Engineer: Which surface of the target does this binder cover? The target is a thioredoxin-like protein from Cellvibrionaceae, perhaps one domain of a longer chain, and the binder is a minibinder of 64 residues.
Target sequence: MKTFIKQCTLALSVGLSSALLSATAFSEGTMQGEAAPPIPGLEQYKGKPVLIDFWASWCEPCQESFPWMNEIKAQYPDLEIIAINLDEEKATAEAFLKNNTADFKVMFDPEGVLAEKYQVDGMPSSYLVDRDGNIVKHHVGFFADKKGDYENDIKKVLDK
Starting binder: MKKKIYMLLQIESPKAYFYVEKESENTLILYAMIIKDGGYEEPIARVKSYEEAKEIAEKYAEEL

Folding the sequences together gives this model.
Amino acid sequence: MKTFIKQCTLALSVGLSSALLSATAFSEGTMQGEAAPPIPGLEQYKGKPVLIDFWASWCEPCQESFPWMNEIKAQYPDLEIIAINLDEEKATAEAFLKNNTADFKVMFDPEGVLAEKYQVDGMPSSYLVDRDGNIVKHHVGFFADKKGDYENDIKKVLDK
Amino acid sequence: MKKKIYMLLQIESPKAYFYVEKESENTLILYAMIIKDGGYEEPIARVKSYEEAKEIAEKYAEEL
Repeated sequence: MKTFIKQCTLALSVGLSSALLSATAFSEGTMQGEAAPPIPGLEQYKGKPVLIDFWASWCEPCQESFPWMNEIKAQYPDLEIIAINLDEEKATAEAFLKNNTADFKVMFDPEGVLAEKYQVDGMPSSYLVDRDGNIVKHHVGFFADKKGDYENDIKKVLDK
Repeated sequence: MKKKIYMLLQIESPKAYFYVEKESENTLILYAMIIKDGGYEEPIARVKSYEEAKEIAEKYAEEL
């Protein structure tokens, strides 16, 4: 088992260790200050802040974030929430949604085109877009003790 | 080649971050990014579930 795992890691670890650290799941702040890449239907939310969340059905922390996003949407109706699914099979995502209520917009990205444009490398990934269409905050992961920080960022974009 | 997208485990450690790659329907590959000495990735285990990955990662973090 260790020998087989080492072969997989060897292919990834040939590069500089520091580069791998910055290129993996901990690349907080990627694209901050940039215009949000186009999403089909995003133009209808011009002038409104948007929270964009990338998820997949096999992502347990993503499942945990759905009740929180439902609460946020209910509390801040002027915030639009778009959850972009990365499952290769739409039916798998639909089975997940049957058991995990989404009171927000869900889109499907089975070929990973949107994930690539947003430079997604880890899940869950969220991008907070201000009223001008610029990314002002990017998070990787979902941590219950950071919910207050997430909500404070949302309040800031709503006040503008 | 398509970039891999990992799932970040909800384990907070000052010494490492933990994440998984989906290898197949029932198989995840668990990794640690060890922060010491400029940072490096270490494969930990092939596992069948998020809960198994989390249990192994928590034990690994305690031993760092």

Analyst: It covers a mostly greasy patch with charged edges. Target W58, C59 and P61 sit at the C-x-x-C motif typical of thioredoxin folds, with E60 and E64 beside them. Next to these lie the loop from V120 to M123, then F26, V140 and F143, with D145 at the rim. The binder's first loop, residues 5 to 12, does most of the covering, helped by strands 1 and 2 and by Y50 on the helix. Every structure here is computed, and every effect is read from a structure prediction model's view of the interface, not from a measurement.

Engineer: Start with M7→Q, in the middle of that loop. How would the mutant's affinity compare with the starting design's?

Analyst: Much lower, by prediction. M7 lies against target W58, C59 and P61. With Q7 the model no longer places the binder with confidence, so there are no new contacts to read. A likely reason is polarity: glutamine is about as long as methionine but gives up greasy contact.

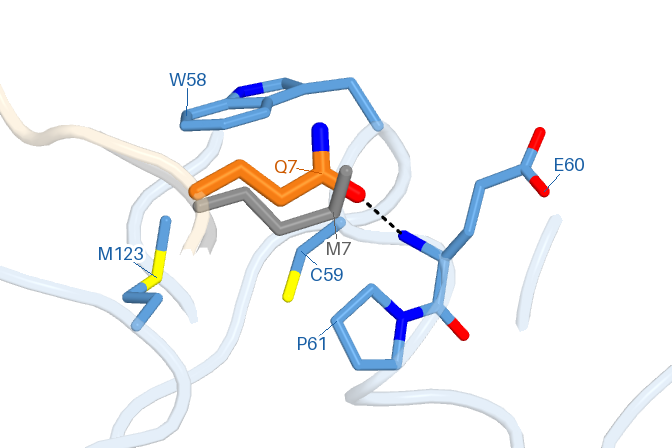
Close-up of M7→Q, with the old side chain in gray, the new one in orange and target residues W58, C59, E60, P61 and M123 in blue. Each close-up shows one of several predicted models, with close polar atoms joined by dashes; some don't hold up in repeat predictions, and the text doesn't count them.

Engineer: Back to the starting design, then. Take E12→H + L28→N, one at the end of the loop and one on strand 2. Gain, loss or no change?

Analyst: A large predicted loss. E12 rests on target F143, though its negative charge is near that of D145, and L28 covers W58. The mutant has no reliable placement. Asparagine is a poor greasy partner for a tryptophan, which may contribute, but the two mutations came together and the loss can't be divided between them.

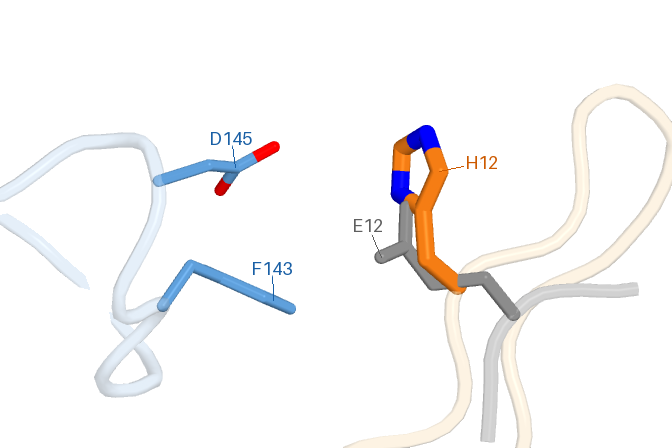
Close-up of E12→H, with target residues F143 and D145.

Engineer: Does V20→M + Y31→A strengthen the hold on the target? V20 is on strand 1, Y31 on strand 2.

Analyst: No, binding is predicted to stay roughly where it was, so the starting design remains the reference. Residue 20 only grazes target W58, as valine or as methionine, and residue 31 has no lasting contact either way. The binder settles slightly differently, and its K3 gains a salt bridge with target D121, yet that brings no overall improvement. The contacts don't say why.

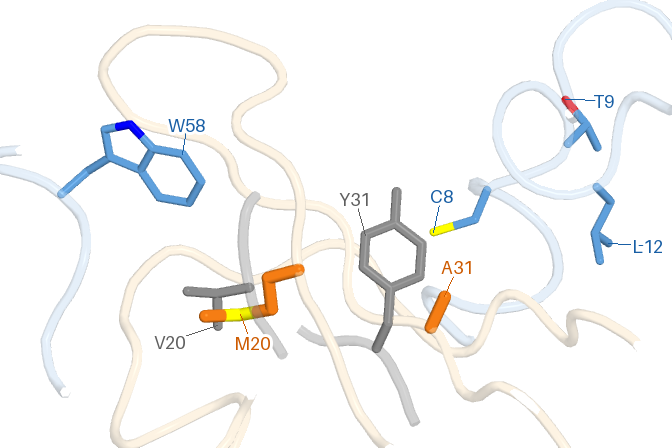
Close-up of V20→M and Y31→A, with target residues C8, T9, L12 and W58.

Engineer: How does V20→A alone compare with the best design so far?

Analyst: It probably outperforms it, so A20 is carried forward. The contacts don't explain the predicted gain: alanine grazes W58 much as valine did, and the main visible change is a small shift of the whole binder. The safe reading is that this spot tolerates a small side chain.

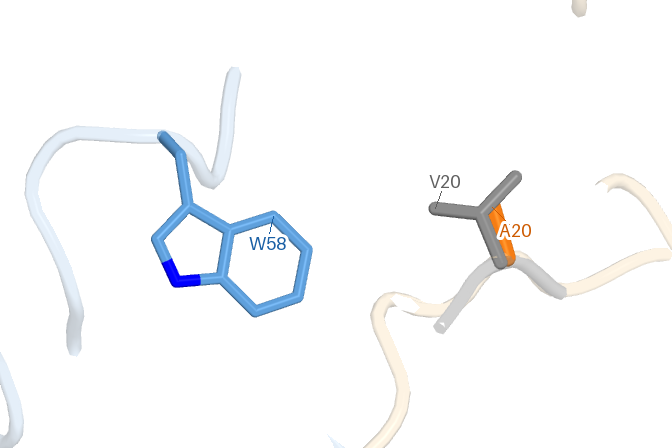
Close-up of V20→A, with target residue W58.

Engineer: Now I5→G + Q10→F, both in the first loop. Does the mutant still hold on as well as before?

Analyst: No, it is predicted to hold on far less well. I5 fits against target V120, G122 and M123. Q10 touches P61, and its side chain hydrogen-bonds to E64 and to the backbone of F142. Glycine has no side chain to fill the first site, and phenylalanine can't form the second site's hydrogen bonds. Either could be to blame, and the model finds no dependable placement for the pair.

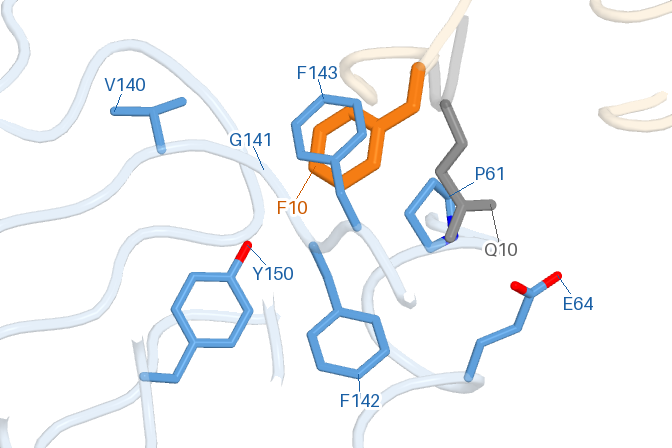
Close-up of Q10→F laid onto the earlier design's pose, with target residues P61, E64, V140, G141, F142, F143 and Y150.

Engineer: What if Q10 becomes a lysine instead, as Q10→K + I11→L? Higher or lower affinity?

Analyst: Much lower, again as a prediction. I11 makes only slight contact with target F143, while Q10 has the contacts just described. Lysine's positive charge might look suited to E64, but the mutant isn't placed confidently, so no such pairing can be claimed. The contacts don't settle which mutation does the harm.

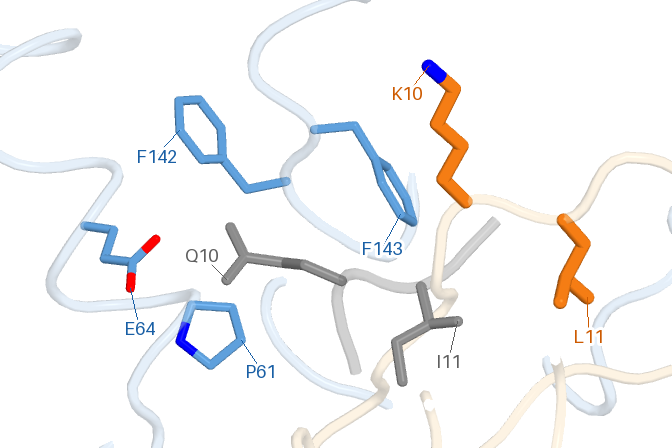
Close-up of Q10→K and I11→L laid onto the earlier design's pose, with target residues P61, E64, F142 and F143.

Engineer: Return to position 7 with a greasy replacement, M7→F. Gain, loss or no change?

Analyst: A large loss, the model expects. M7 still covers W58, C59 and P61 in the best design so far, and F7 leaves no trustworthy pose. Phenylalanine is greasy, so grease alone seems not to be enough. Its rigid ring may suit this spot less than methionine's slim, flexible chain.

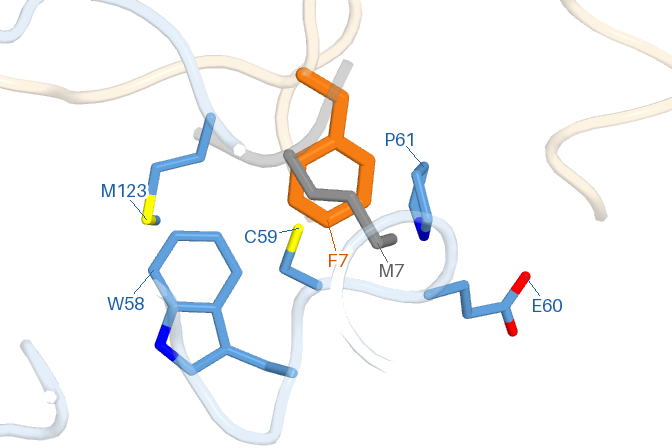
Close-up of M7→F, with target residues W58, C59, E60, P61 and M123.

Engineer: Does K2→S + I5→G, near the start of the chain, strengthen binding?

Analyst: No, predicted binding gets much weaker. K2's side chain hydrogen-bonds to the backbone of target P110 and lies along E111, and I5 covers V120, G122 and M123. Serine is short and uncharged, and glycine leaves the greasy site empty. Both are plausible causes, and the pair doesn't separate them.

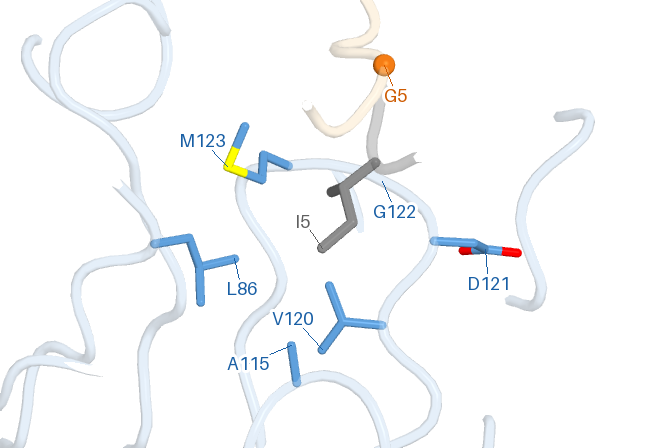
Close-up of I5→G laid onto the earlier design's pose, with target residues L86, A115, V120, D121, G122 and M123.

Engineer: Evaluate I11→V + E51→D. Residue 11 is in the loop, residue 51 on the helix.

Analyst: The mutant probably outperforms the best design so far, and both mutations are kept. V11 still makes only slight contact with F143. E51 had its negative charge close to that of target E60, while the shorter D51 has no lasting contact. Less repulsion may help, though the pair leaves the credit open. The binder's L8 also gains contact with A25.

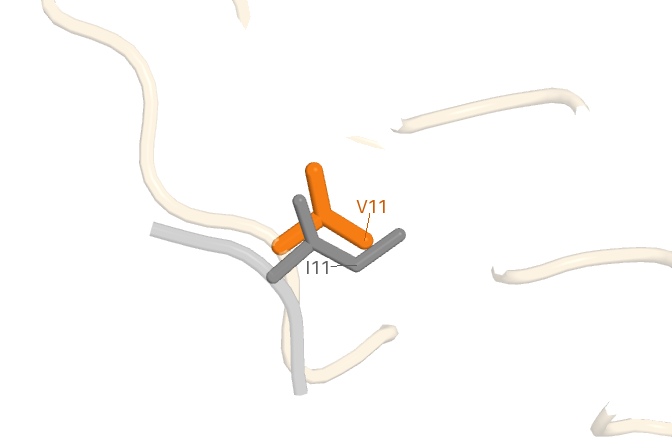
Close-up of I11→V, where no target residue is close enough to be drawn.

Engineer: And L9→N + Y50→D, does that mutant hold on as well?

Analyst: No, the prediction is a much weaker hold. L9 only skims target F143, but Y50, on the helix, covers E60 and P61. Aspartate removes the aromatic ring and puts a negative charge where E60 already has one, a reasonable suspect. L9→N may still share the blame, and no dependable pose remains to compare.

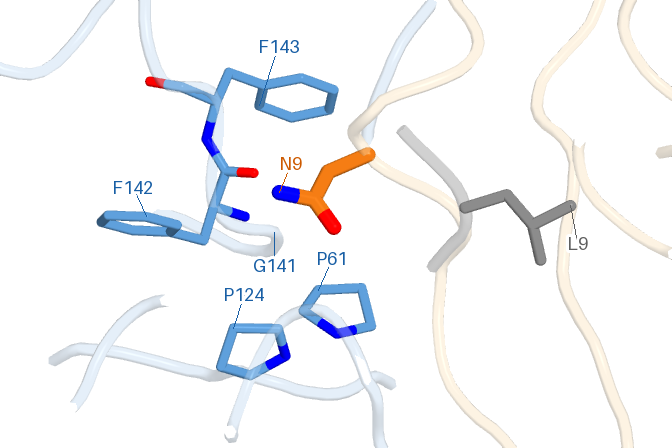
Close-up of L9→N laid onto the earlier design's pose, with target residues P61, P124, G141, F142 and F143.

Engineer: Imagine the best design so far with only A16→N, on strand 1. How does its affinity compare?

Analyst: Much lower, in the model's view, even though residue 16 has no lasting contact with the target before or after. The binder shifts, and L8 loses its contact with A25. That seems a small change for so large a drop, so the contacts don't fully explain it.

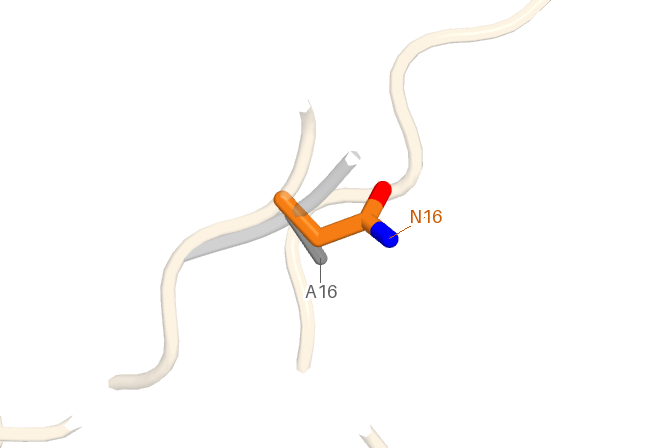
Close-up of A16→N, with the old binder laid onto the new pose and no target residue close enough to be drawn.

Engineer: Gain, loss or no change from P14→R + K22→D?

Analyst: Loss, and a large one by prediction. P14 touches nothing on the target, while K22, on strand 1, lies against W58. Aspartate is shorter and reverses the charge, so it may cover that tryptophan poorly. P14→R can't be cleared, since the two were changed together and the pose is unreliable.

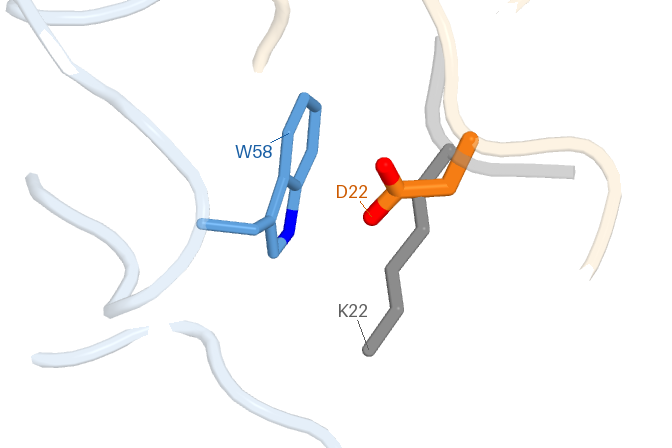
Close-up of K22→D laid onto the earlier design's pose, with target residue W58.

Engineer: Does Y6→K + M7→F strengthen the hold?

Analyst: No, it is predicted to weaken it greatly. Y6's side chain touches target F26, and its backbone hydrogen-bonds with D121 and M123. M7 has its usual place on W58, C59 and P61. M7→F alone already brought a large predicted loss, so this result says little about Y6→K.

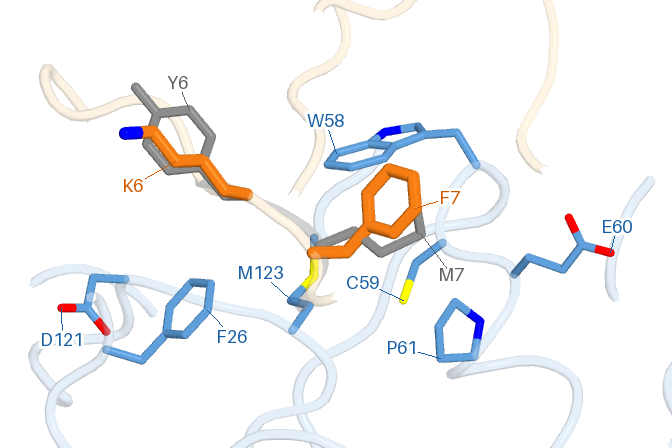
Close-up of Y6→K and M7→F, with target residues F26, W58, C59, E60, P61, D121 and M123.

Engineer: Tyrosine could stack on a tryptophan, so evaluate K22→Y by itself.

Analyst: It probably underperforms the best design so far by a wide margin. Y22 does stay against W58, but the binder shifts and its neighbors lose ground: L28 leaves W58, I5 leaves L86 and L8 leaves A25. Perhaps the bulkier ring crowds them out.

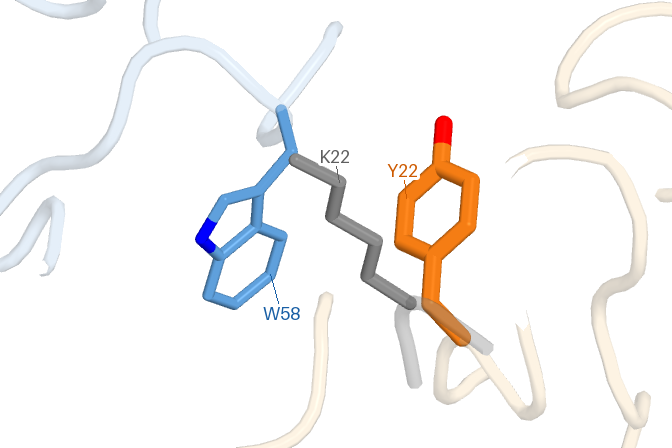
Close-up of K22→Y, with target residue W58.

Engineer: Now K2→R + L8→W, both in the first loop. Does this mutant hold on as well as before?

Analyst: Yes, and better, the model predicts, so both mutations are carried forward. In the current pose K2 had no lasting contact. R2 forms a salt bridge with target E88, its side chain hydrogen-bonds to the backbone of L86 and P110, and it also touches E111. L8 covered A25, F26, V140, G141 and F143. W8 keeps V140 and G141, adds D121, G122 and M123, and its side chain hydrogen-bonds to G122's backbone. Residue 8's own backbone bond to M123 survives. K3 also pairs with D121, while I5 loses V120 and Y17 loses A25. The added charge pairing and aromatic surface plausibly help, but their shares are unknown.

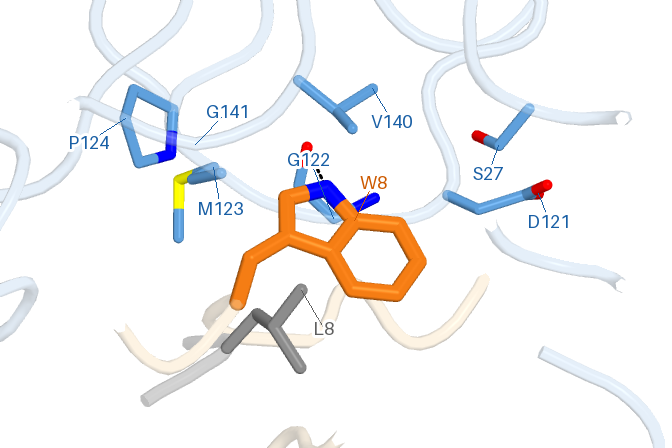
Close-up of L8→W, with target residues S27, D121, G122, M123, P124, V140 and G141.

Engineer: How would I5→V + M33→I change affinity?

Analyst: It would lower it, plainly but not drastically, by prediction. V5 still touches L86, G122 and M123, as I5 does, and residue 33 on strand 2 only brushes A23 either way. Valine is slightly smaller and may fill its site less well, but the contact lists don't show the cause.

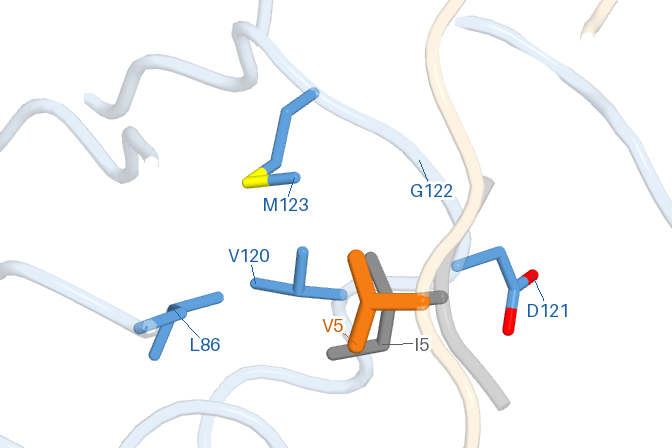
Close-up of I5→V, with the old binder laid onto the new pose and target residues L86, V120, D121, G122 and M123.

Engineer: And K3→L + Q10→M, gain, loss or no change?

Analyst: A large predicted loss. K3 forms a salt bridge with D121, and its side chain hydrogen-bonds to V120's backbone. Q10 bonds to E64 and to F142's backbone while touching P61 and F143. Leucine and methionine can make none of those polar contacts, a likely reason, though the two losses can't be told apart.

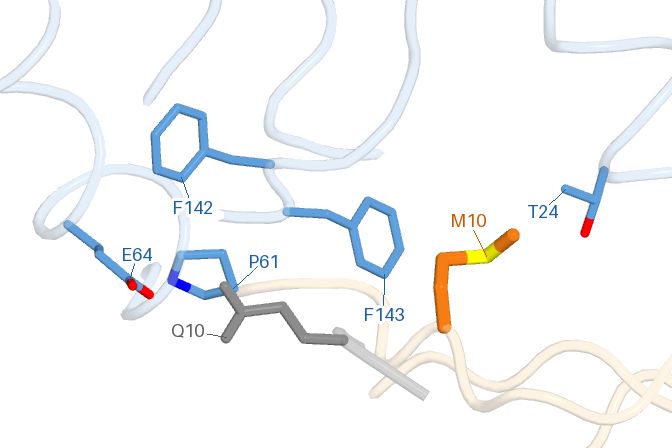
Close-up of Q10→M laid onto the earlier design's pose, with target residues T24, P61, E64, F142 and F143.

Engineer: So which design stands at the end?

Analyst: The one carrying K2→R, L8→W, I11→V, V20→A and E51→D, predicted to be far better than the start, with a confidently modelled interface. Whether it binds in reality is unknown.
Final binder: MRKKIYMWLQVESPKAYFYAEKESENTLILYAMIIKDGGYEEPIARVKSYDEAKEIAEKYAEEL

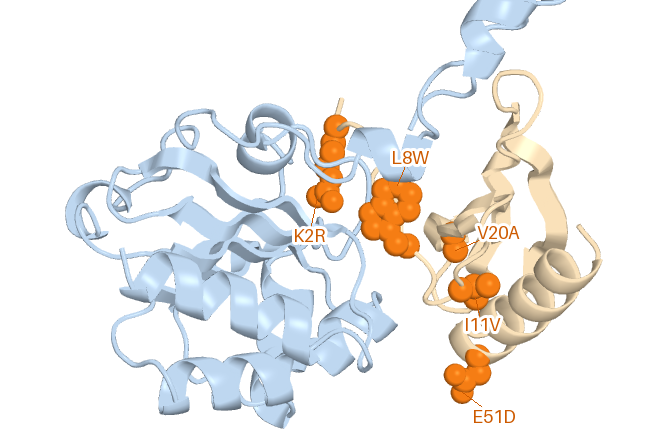
The whole final complex, with the target in pale blue, the binder in pale orange and the side chains that differ from the start as orange spheres.

Engineer: What does this target want from a binder?

Analyst: The predictions favor a first loop that is greasy in the middle and polar at chosen points. Position 7 has the clearest rule: keep methionine against W58, C59 and P61, since glutamine and phenylalanine each fail alone. Position 5 appears to want a full-sized greasy side chain near L86, G122 and M123; glycine and valine both appear in losing pairs. Position 10 seems to need glutamine's hydrogen bonds, as phenylalanine, lysine and methionine all came with large losses, though always beside another mutation.

At the edges, positive charge looks useful at positions 2 and 3, facing E88 and D121, and tryptophan at 8 suits the G122 to M123 stretch, with credit shared between K2→R and L8→W. Lysine at 22 is favored over tyrosine on W58, and an aromatic at 50 looks worth keeping near E60 and P61. Avoid extra negative charge near E60, bulk that displaces neighbors around W58, and the assumption that a residue without contacts is free to change: A16→N argues against that.